Mutations in an antibody Fv directed at a Shewanella DUF3081 family protein

The surface that this antibody Fv covers on its target, a DUF3081 family protein from Shewanella, has three parts: a helix face bearing aliphatic and amide side chains, a loop that presents leucine, glutamate and tyrosine, and a strand end carrying phenylalanine and histidine.

Target sequence: MKNEIDIQWVLRVVNKINAEGEKLDGGYKLNGLTVTSDLEGYNISIEDGRCSLHIGFHNVYDFDYPDASAIENFMARMRQVASSTAD

Starting design: VH: QVQLVQSGAEVKKPGSSVKVSCKASGGTFSNKILSWVRQAPGQGLEWMGWINISSGSANYAQKFQGRVIITADESSNTAYMELNSLKSEDTAVYYCAKEVEVKVEKGGKLEDGLEVIWGQGTMVTVSS VL: DIVLTQTPLSLPVSLGDQASISCRSSQSFELSEWLVQYHWYLQKPGQSPKLLIYKASNRASGVPDRFSGSGSGTDFTLKISRVEAEDLGVYFCSQRFFNSAITFGAGTKLELK

Predicted complex (target, then binder):
């Protein structure tokens, strides 16, 4: 797999979801993406119901997905948030 | 309640090394991250680095990169900070510190909250 | 490198006064409070620092409600509604963005006039 996750870009998307998204118990939701964090703020998870992206210590990430279609949908939701004019 | 107990004060000569220990007791850790922070006499706090106690992975402030080694022994709940090539400006109190999840009373309810537990500090004096 | 600028560096008070301490981050863009960890500490002479406020506005366990934290973007404030003798000491702010290094402010000494 040659498609590495751009952690800095992901964190910019997370920042928009946190700033503009709906507050949930323990997280925020925007555009079908739910972001959560541990209390200490060392771990972040981003989920859309089929995919789960976890970023932890040293920016090590774990991306869990069932198939390529799920990845494409997850990334489309991410890009839609990233292209928001609200920033 | 978690307590952090550090090794005793040390007097060192320039060019030598010091290794300070920090032992955790009295609780379960909500995460495995432990930091080292120092404070020169009459000065502010300076973060040196942290370690994930479980994995042994450490990260250092750029100022200390190449001189500091942070390690841990999970089985004994002890972290160590070794500072090499000591200079007089390294004279300081050295603290270990750890964030922990605790229950906080808020409006008569217990909720999840954050606490930072600090060791008692270890004075390291570097003089010729 | 991130710099936290605390003001004032020294704050003389009488007991019962209100007190306000500011912390400003050199962070170049505004971050949500969720991604940035701003904390406030009190250090009394001869003691280790003690956490007062975590994540900008949350009081730590056992911290009286006369302490409050607030702020947005890069400007953060600690307020004490009525200063008591036990509140005297040096106050530090700190910042961490996610997994980045921790930065401390230079400190504010709260002391009697």
């Amino acid at each position: 797999m040659k498609n590495e996750i751009d952690i800095q870009w992901v964190l910019r998307v997370v920042n928009k979801i946190n700033a503009e998204g709906e507050k949930l118990d323990g997280g925020y939701k925007l555009n079908g993406l739910t972001v959560t964090s541990d209390l200490e703020g060392y771990n972040i998870s981003i989920e859309d119901g089929r995919c789960s992206l976890h970023i932890g210590f040293h920016n090590v990430y774990d991306f869990d997905y069932p198939d390529a279609s799920a990845i494409e949908n997850f990334m489309a939701r991410m890009r839609q948030v990233a292209s928001s004019t609200a920033d | 309640q978690v307590q952090l107990v550090q090794s005793g004060a040390e007097v060192k000569k320039p060019g030598s090394s010091v290794k300070v220990s920090c032992k955790a007791s009295g609780g379960t850790f909500s995460n495995k991250i432990l930091s080292w922070v120092r404070q020169a006499p009459g000065q502010g706090l300076e973060w040196m680095g942290w370690i994930n106690i479980s994995s042994g992975s450490a990260n250092y402030a750029q100022k200390f990169q190449g001189r500091v080694i942070i390690t841990a022994d999970e089985s004994s709940n002890t972290a160590y900070m070794e500072l090499n090539s000591l200079k007089s400006e390294d004279t300081a109190v050295y603290y270990c510190a750890k964030e922990v999840e605790v229950k906080v009373e808020k409006g008569g309810k217990l909720e999840d909250g954050l606490e930072v537990i600090w060791g008692q500090g270890t004075m390291v004096t570097v003089s010729s | 490198d991130i710099v936290l600028t605390q003001t004032p560096l020294s704050l003389p008070v009488s007991l019962g006064d209100q007190a306000s301490i500011s912390c400003r981050s050199s962070q170049s863009f505004e971050l949500s409070e969720w991604l940035v960890q701003y904390h406030w500490y009190l250090q009394k002479p001869g003691q280790s620092p003690k956490l007062l406020i975590y994540k900008a506005s949350n009081r730590a366990s056992g911290v009286p409600d006369r302490f409050s934290g607030s702020g947005s973007g890069t400007d953060f404030t600690l307020k004490i509604s009525r200063v008591e003798a036990e509140d005297l000491g040096v106050y530090f702010c700190s910042q961490r963005f996610f997994n980045s290094a921790i930065t401390f402010g230079a400190g504010t000494k709260l002391e009697l006039k």

All structures and outcomes here are computational predictions, and the real proteins may behave differently. Numbering runs sequentially along each chain and follows no antibody scheme. Binder residues carry H: (heavy) or L: (light), and unprefixed residues belong to the target.

At the start, CDR-L1 lies against the helix, CDR-H1 and CDR-H3 meet the loop around Glu40, CDR-H2 covers Phe57 and His58, and CDR-L3 reaches between Leu11 and Tyr42. Each mutant is made from and compared with the template, the best design so far.

With H:A58L/L:K55S, predicted affinity falls. H:Ala58 only grazes His58, whereas L:Lys55 in CDR-L2 hydrogen bonds to the Leu39 backbone. Serine may be too short to keep that bond, but the mutant cannot be placed reliably on the target, and either mutation could be responsible.

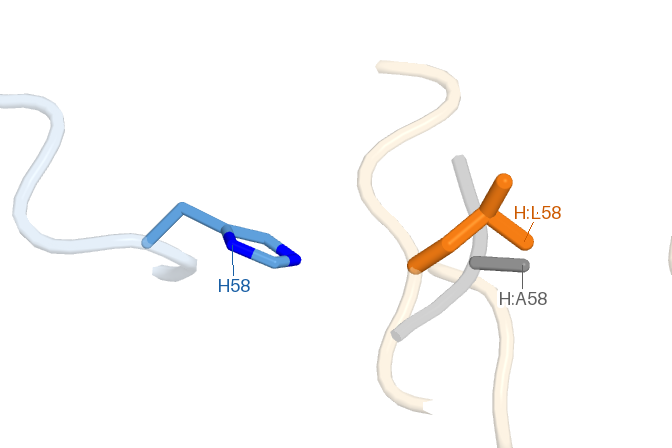
H:A58L is shown near His58, with the old side chain gray, the new one orange and the target blue. Only one of the repeated predictions is pictured each time, with dashes for its possible hydrogen bonds; the description keeps to bonds found in a majority of the models.

H:S30A leaves predicted affinity about level and is not kept. This CDR-H1 serine hydrogen bonds to Glu40, which alanine merely brushes. The hydroxyl seems dispensable, perhaps because H:Asn31 also bonds to Glu40.

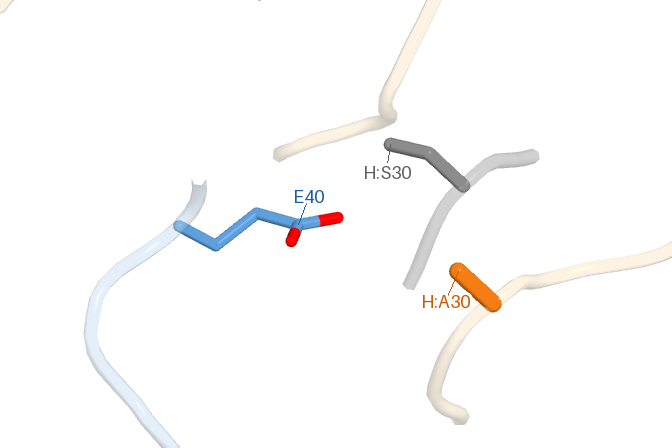
H:S30A is shown beside Glu40.

For H:V100I/L:W34D, predicted affinity falls. H:Val100 in CDR-H3 has little contact with Glu40, while L:Trp34 in CDR-L1 rests on Val14, Asn18, Val35, Thr36 and Ser37. A carboxylate may suit this uncharged patch poorly, although there is no dependable model of the mutant complex and the two effects are not separated.

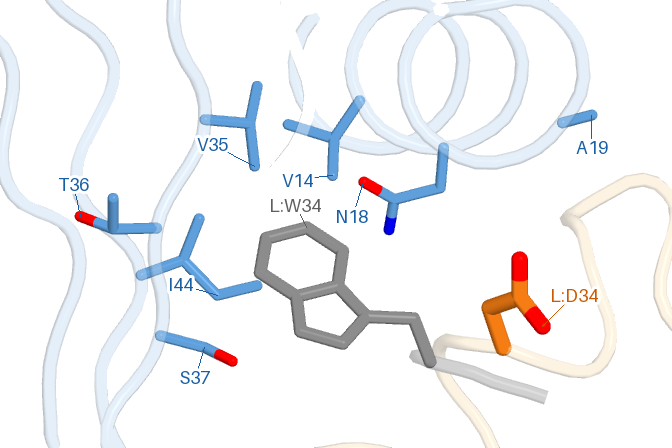
L:W34D is shown with Val14, Asn18, Val35, Thr36 and Ser37.

L:L31G/L:S32F brings a large rise in predicted affinity and becomes the template. Previously, L:Leu31 hardly reached Asn15, and L:Ser32 hydrogen bonded to Asn15 and Asn18. Now L:Phe32 lies against Leu11 and Arg12, whose aliphatic portions suit an aromatic ring. Asn15 bonds to the backbones of L:Gly31, L:Glu33 and L:Trp34, and to the L:Glu33 side chain, while L:Trp34 leaves Thr36 and L:Leu35 leaves Asn15. Glycine's flexibility may let CDR-L1 settle differently on the helix, but the gain belongs to the pair.

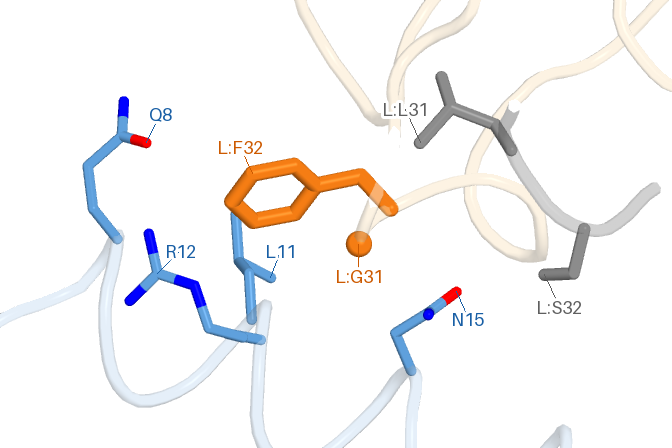
L:L31G/L:S32F is shown with Gln8, Leu11, Arg12 and Asn15, the old binder laid onto the new pose.

After H:E99Y, predicted affinity is essentially unchanged, and the template stays. The CDR-H3 glutamate skims Glu40 and Tyr42, whereas tyrosine packs against both, and L:Trp34 gains contact with Tyr28. The contacts do not explain why this extra packing brings no benefit.

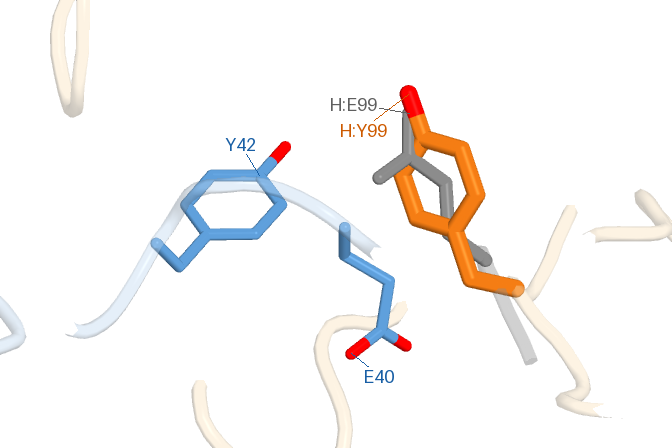
H:E99Y is shown with Glu40 and Tyr42.

L:F98I makes predicted affinity fall sharply. In CDR-L3, L:Phe98 spans Leu11, Tyr42, Ile44 and Ile55, a hydrophobic cluster where helix, loop and strands meet. Isoleucine retains only Leu11, and new packing of H:Asn31 against Glu40 does not compensate. Hydrophobicity alone appears insufficient here without the reach and flat face of the ring.

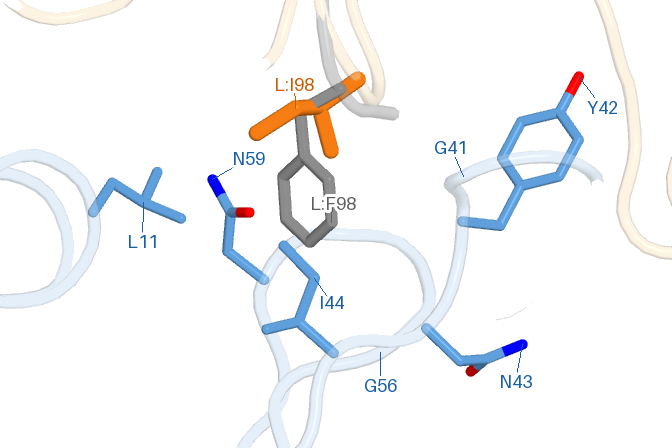
L:F98I is shown with Leu11, Tyr42, Asn43 and Ile44.

When L:W34D is made alone, predicted affinity falls steeply. In this template, L:Trp34 lies against Asn15, Asn18 and Ala19, and its backbone bonds to Asn15. The mutant has no trustworthy bound arrangement, but it shows that aspartate is enough to do harm, plausibly because its charge would lose water against the helix without gaining a compensating partner.

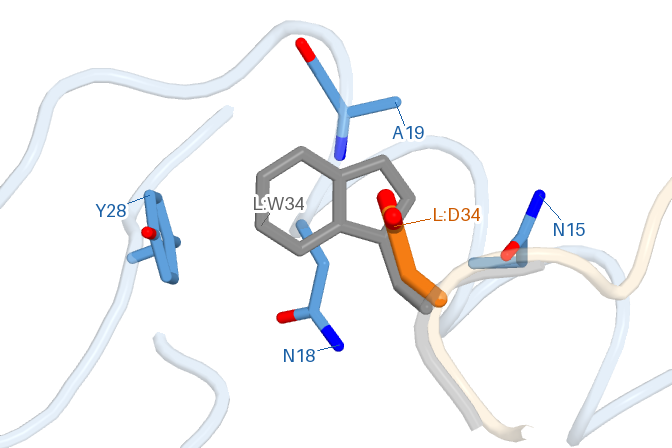
L:W34D is shown with Asn15, Asn18, Ala19 and Tyr28.

The pair H:E101S/L:G31E gives a large fall in predicted affinity. In CDR-H3, H:Ser101 keeps the glutamate's contact with Leu39, removes a negative charge close to Glu40 and bonds to that residue through its backbone, all of which looks favorable. However, L:Glu31 loses the glycine's backbone bond to Asn15 and only grazes Arg12 and Asn15. The bonds to Asn15 from L:Glu33 and the L:Trp34 backbone also vanish, although the tryptophan side chain gains a bond to Asn15 and contact with Ile44. Disturbance of CDR-L1 is the likelier cause, though it is not isolated.

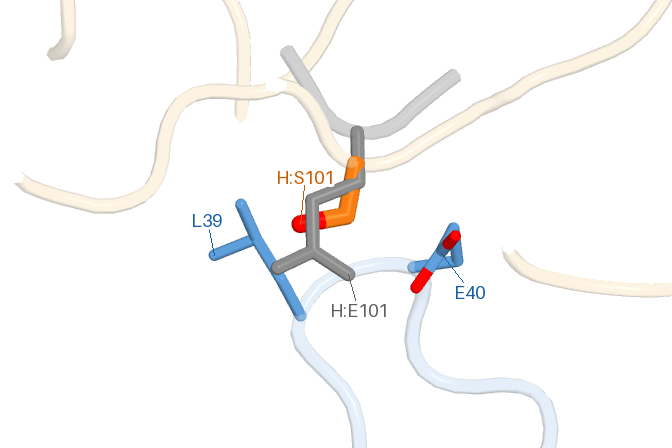
H:E101S is shown with Leu39 and Glu40.

In the L:G31S/L:L35M mutant, predicted affinity falls markedly. The template uses the L:Gly31 backbone to bond to Asn15 and L:Leu35 to cover Leu11. Serine could restrict the loop, or methionine could fit less well than leucine. The modelled complex is too uncertain to distinguish these possibilities.

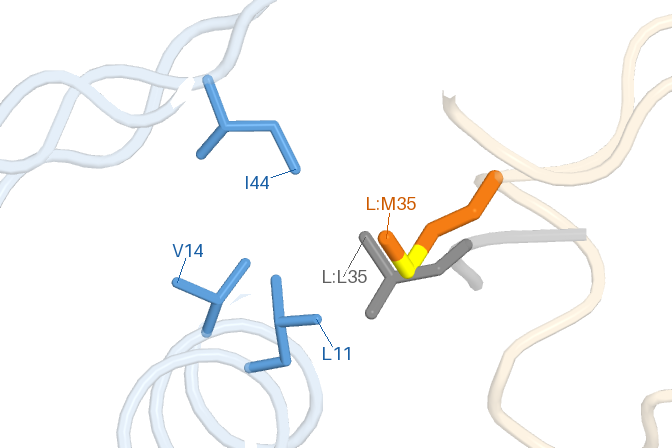
L:L35M is shown with Leu11, Val14 and Ile44.

With H:N59T, predicted affinity rises, and the mutation joins the template. H:Asn59 in CDR-H2 scarcely meets His58, whereas threonine hydrogen bonds to it. The branched side chain may hold its hydroxyl in a good position for the imidazole. Elsewhere, H:Asn31 gains packing against Glu40, and L:Asn99 bonds to the Tyr42 backbone.

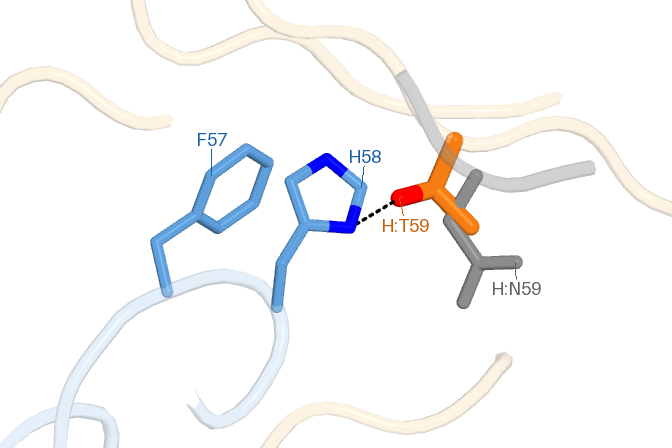
H:N59T is shown with Phe57 and His58.

L:W34H/L:K55F produces a steep fall in predicted affinity. L:Trp34 now rests on Val14, Asn18, Val35 and Ser37 while bonding through its backbone to Asn15, and L:Lys55 both packs against Leu39 and bonds to its backbone. Phenylalanine cannot donate that hydrogen bond, and histidine may fit the helix poorly. Neither explanation can be checked, since the mutant's position on the target is unresolved.

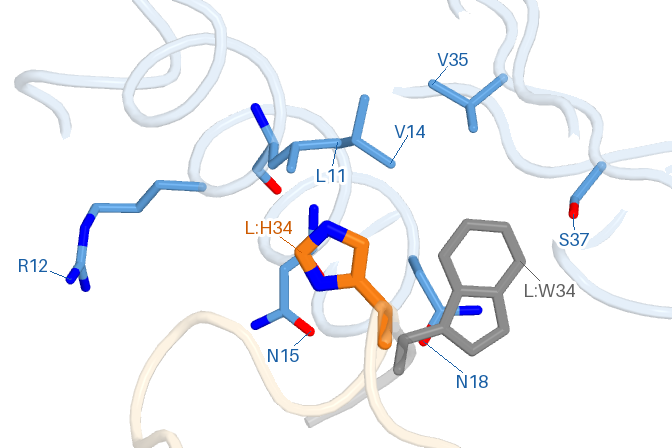
L:W34H is laid onto the earlier design's pose, with Val14, Asn15, Asn18, Val35 and Ser37.

For H:S57F/L:G31T, predicted affinity falls far below that of the template. H:Ser57 in CDR-H2 touches Phe57 and hydrogen bonds to His58, while L:Gly31 bonds to Asn15. The mutations replace a small hydroxyl group with a bulky ring and put a branched residue into CDR-L1. Either could be costly, and no credible complex emerges to tell them apart.

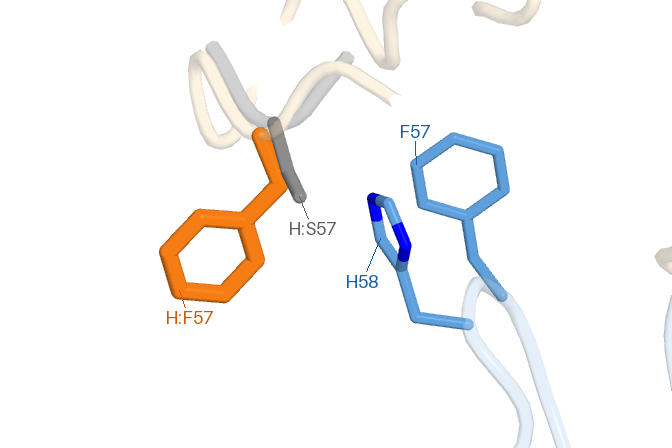
H:S57F is shown with Phe57 and His58.

On introducing H:E101A/L:W34T, predicted affinity rises, and both mutations are carried forward. H:Ala101 preserves contact with Leu39, removes the like charge near Glu40 and bonds to Glu40 through its backbone. L:Thr34 gives up the tryptophan's contacts with Val14, Val35 and Ser37 but keeps the backbone bond to Asn15. It sits against Asn15, Asn18 and Ala19, with its hydroxyl bonding to both amides. L:Phe98 also gains contact with Asn43, while H:Asn31 loses its packing against Glu40. Relief of repulsion and better polar pairing may both contribute, and in this combination a large ring is evidently unnecessary.

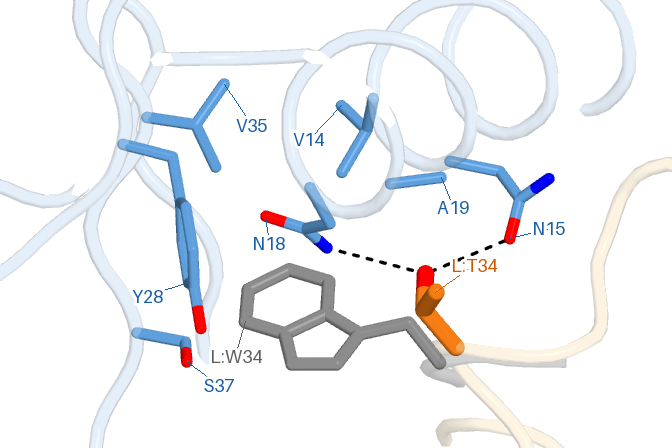
L:W34T is shown with Val14, Asn15, Asn18, Ala19, Val35 and Ser37.

H:N52G holds predicted affinity roughly steady and is not adopted. This CDR-H2 asparagine packs against Phe57, which glycine hardly reaches. The H:Ser57 bond to His58 and the H:Asn31 contact with Tyr42 are also lost. The tolerance may reflect continued coverage of Phe57 and Tyr42 by H:Ile33 and H:Trp50.

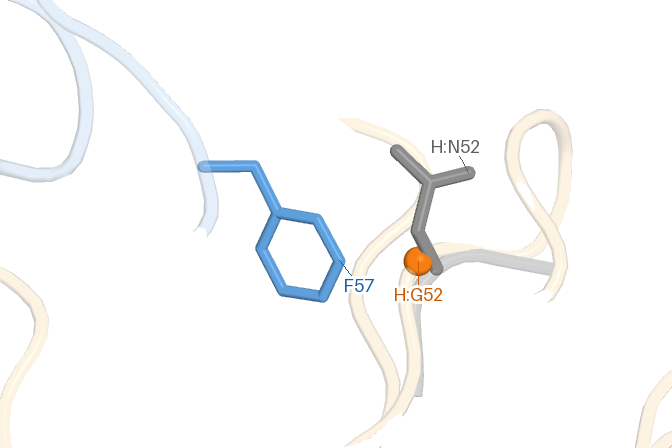
H:N52G is shown beside Phe57.

With L:L35S, predicted affinity falls. Leucine packs against Leu11, whereas the small, polar serine makes only slight contact. Packing is also lost between L:Thr34 and Asn15, L:Phe98 and Asn43, and L:Asn99 and Tyr42. New contacts of L:Phe32 with Gln8 and L:Phe97 with Leu11 do not offset this, suggesting that L:Leu35 helps to seat both light-chain loops.

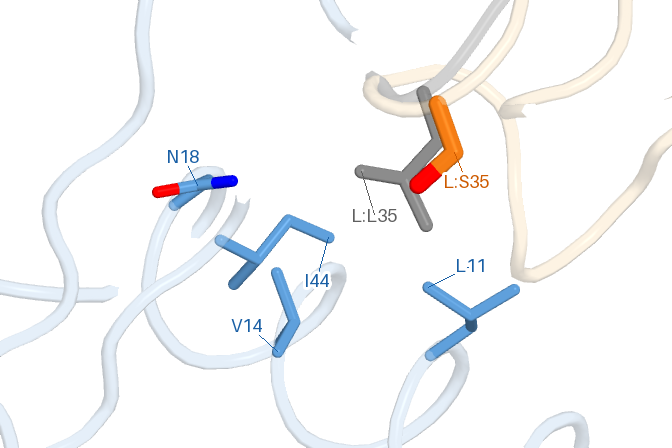
L:L35S is shown with Leu11, Val14, Asn18 and Ile44.

The best design overall carries H:N59T/H:E101A/L:L31G/L:S32F/L:W34T. Its predicted affinity is far above that of the starting design, and its interface is modelled with confidence.

Final design: VH: QVQLVQSGAEVKKPGSSVKVSCKASGGTFSNKILSWVRQAPGQGLEWMGWINISSGSATYAQKFQGRVIITADESSNTAYMELNSLKSEDTAVYYCAKEVAVKVEKGGKLEDGLEVIWGQGTMVTVSS VL: DIVLTQTPLSLPVSLGDQASISCRSSQSFEGFETLVQYHWYLQKPGQSPKLLIYKASNRASGVPDRFSGSGSGTDFTLKISRVEAEDLGVYFCSQRFFNSAITFGAGTKLELK

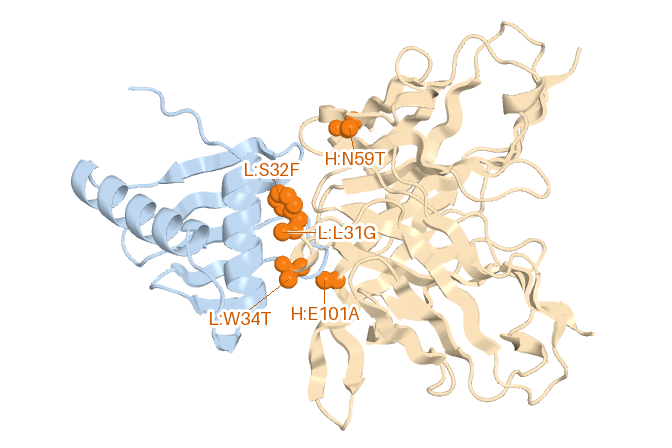
The whole final complex is shown with the target pale blue, the binder pale orange and the side chains that differ from the start as orange spheres.

The predictions favor a binder that surrounds Leu11 with hydrophobic side chains. Single mutations support the aromatic L:Phe98 and the aliphatic L:Leu35, while L:Phe32 is favored together with L:Gly31. Asn15 and Asn18 are best met by the CDR-L1 backbone and a neutral hydrogen-bonding residue such as L:Thr34, which is favored jointly with the small, uncharged H:Ala101 beside Leu39 and Glu40. His58 suits the hydroxyl of H:Thr59, whereas H:Ser30, H:Asn52 and H:Glu99 each tolerate the one replacement tried.

The predictions argue against isoleucine in place of L:Phe98, serine in place of L:Leu35 and aspartate at light-chain position 34. They also favor retaining L:Gly31 and L:Lys55, since predicted affinity falls in every mutant that replaces either, although always alongside a second mutation.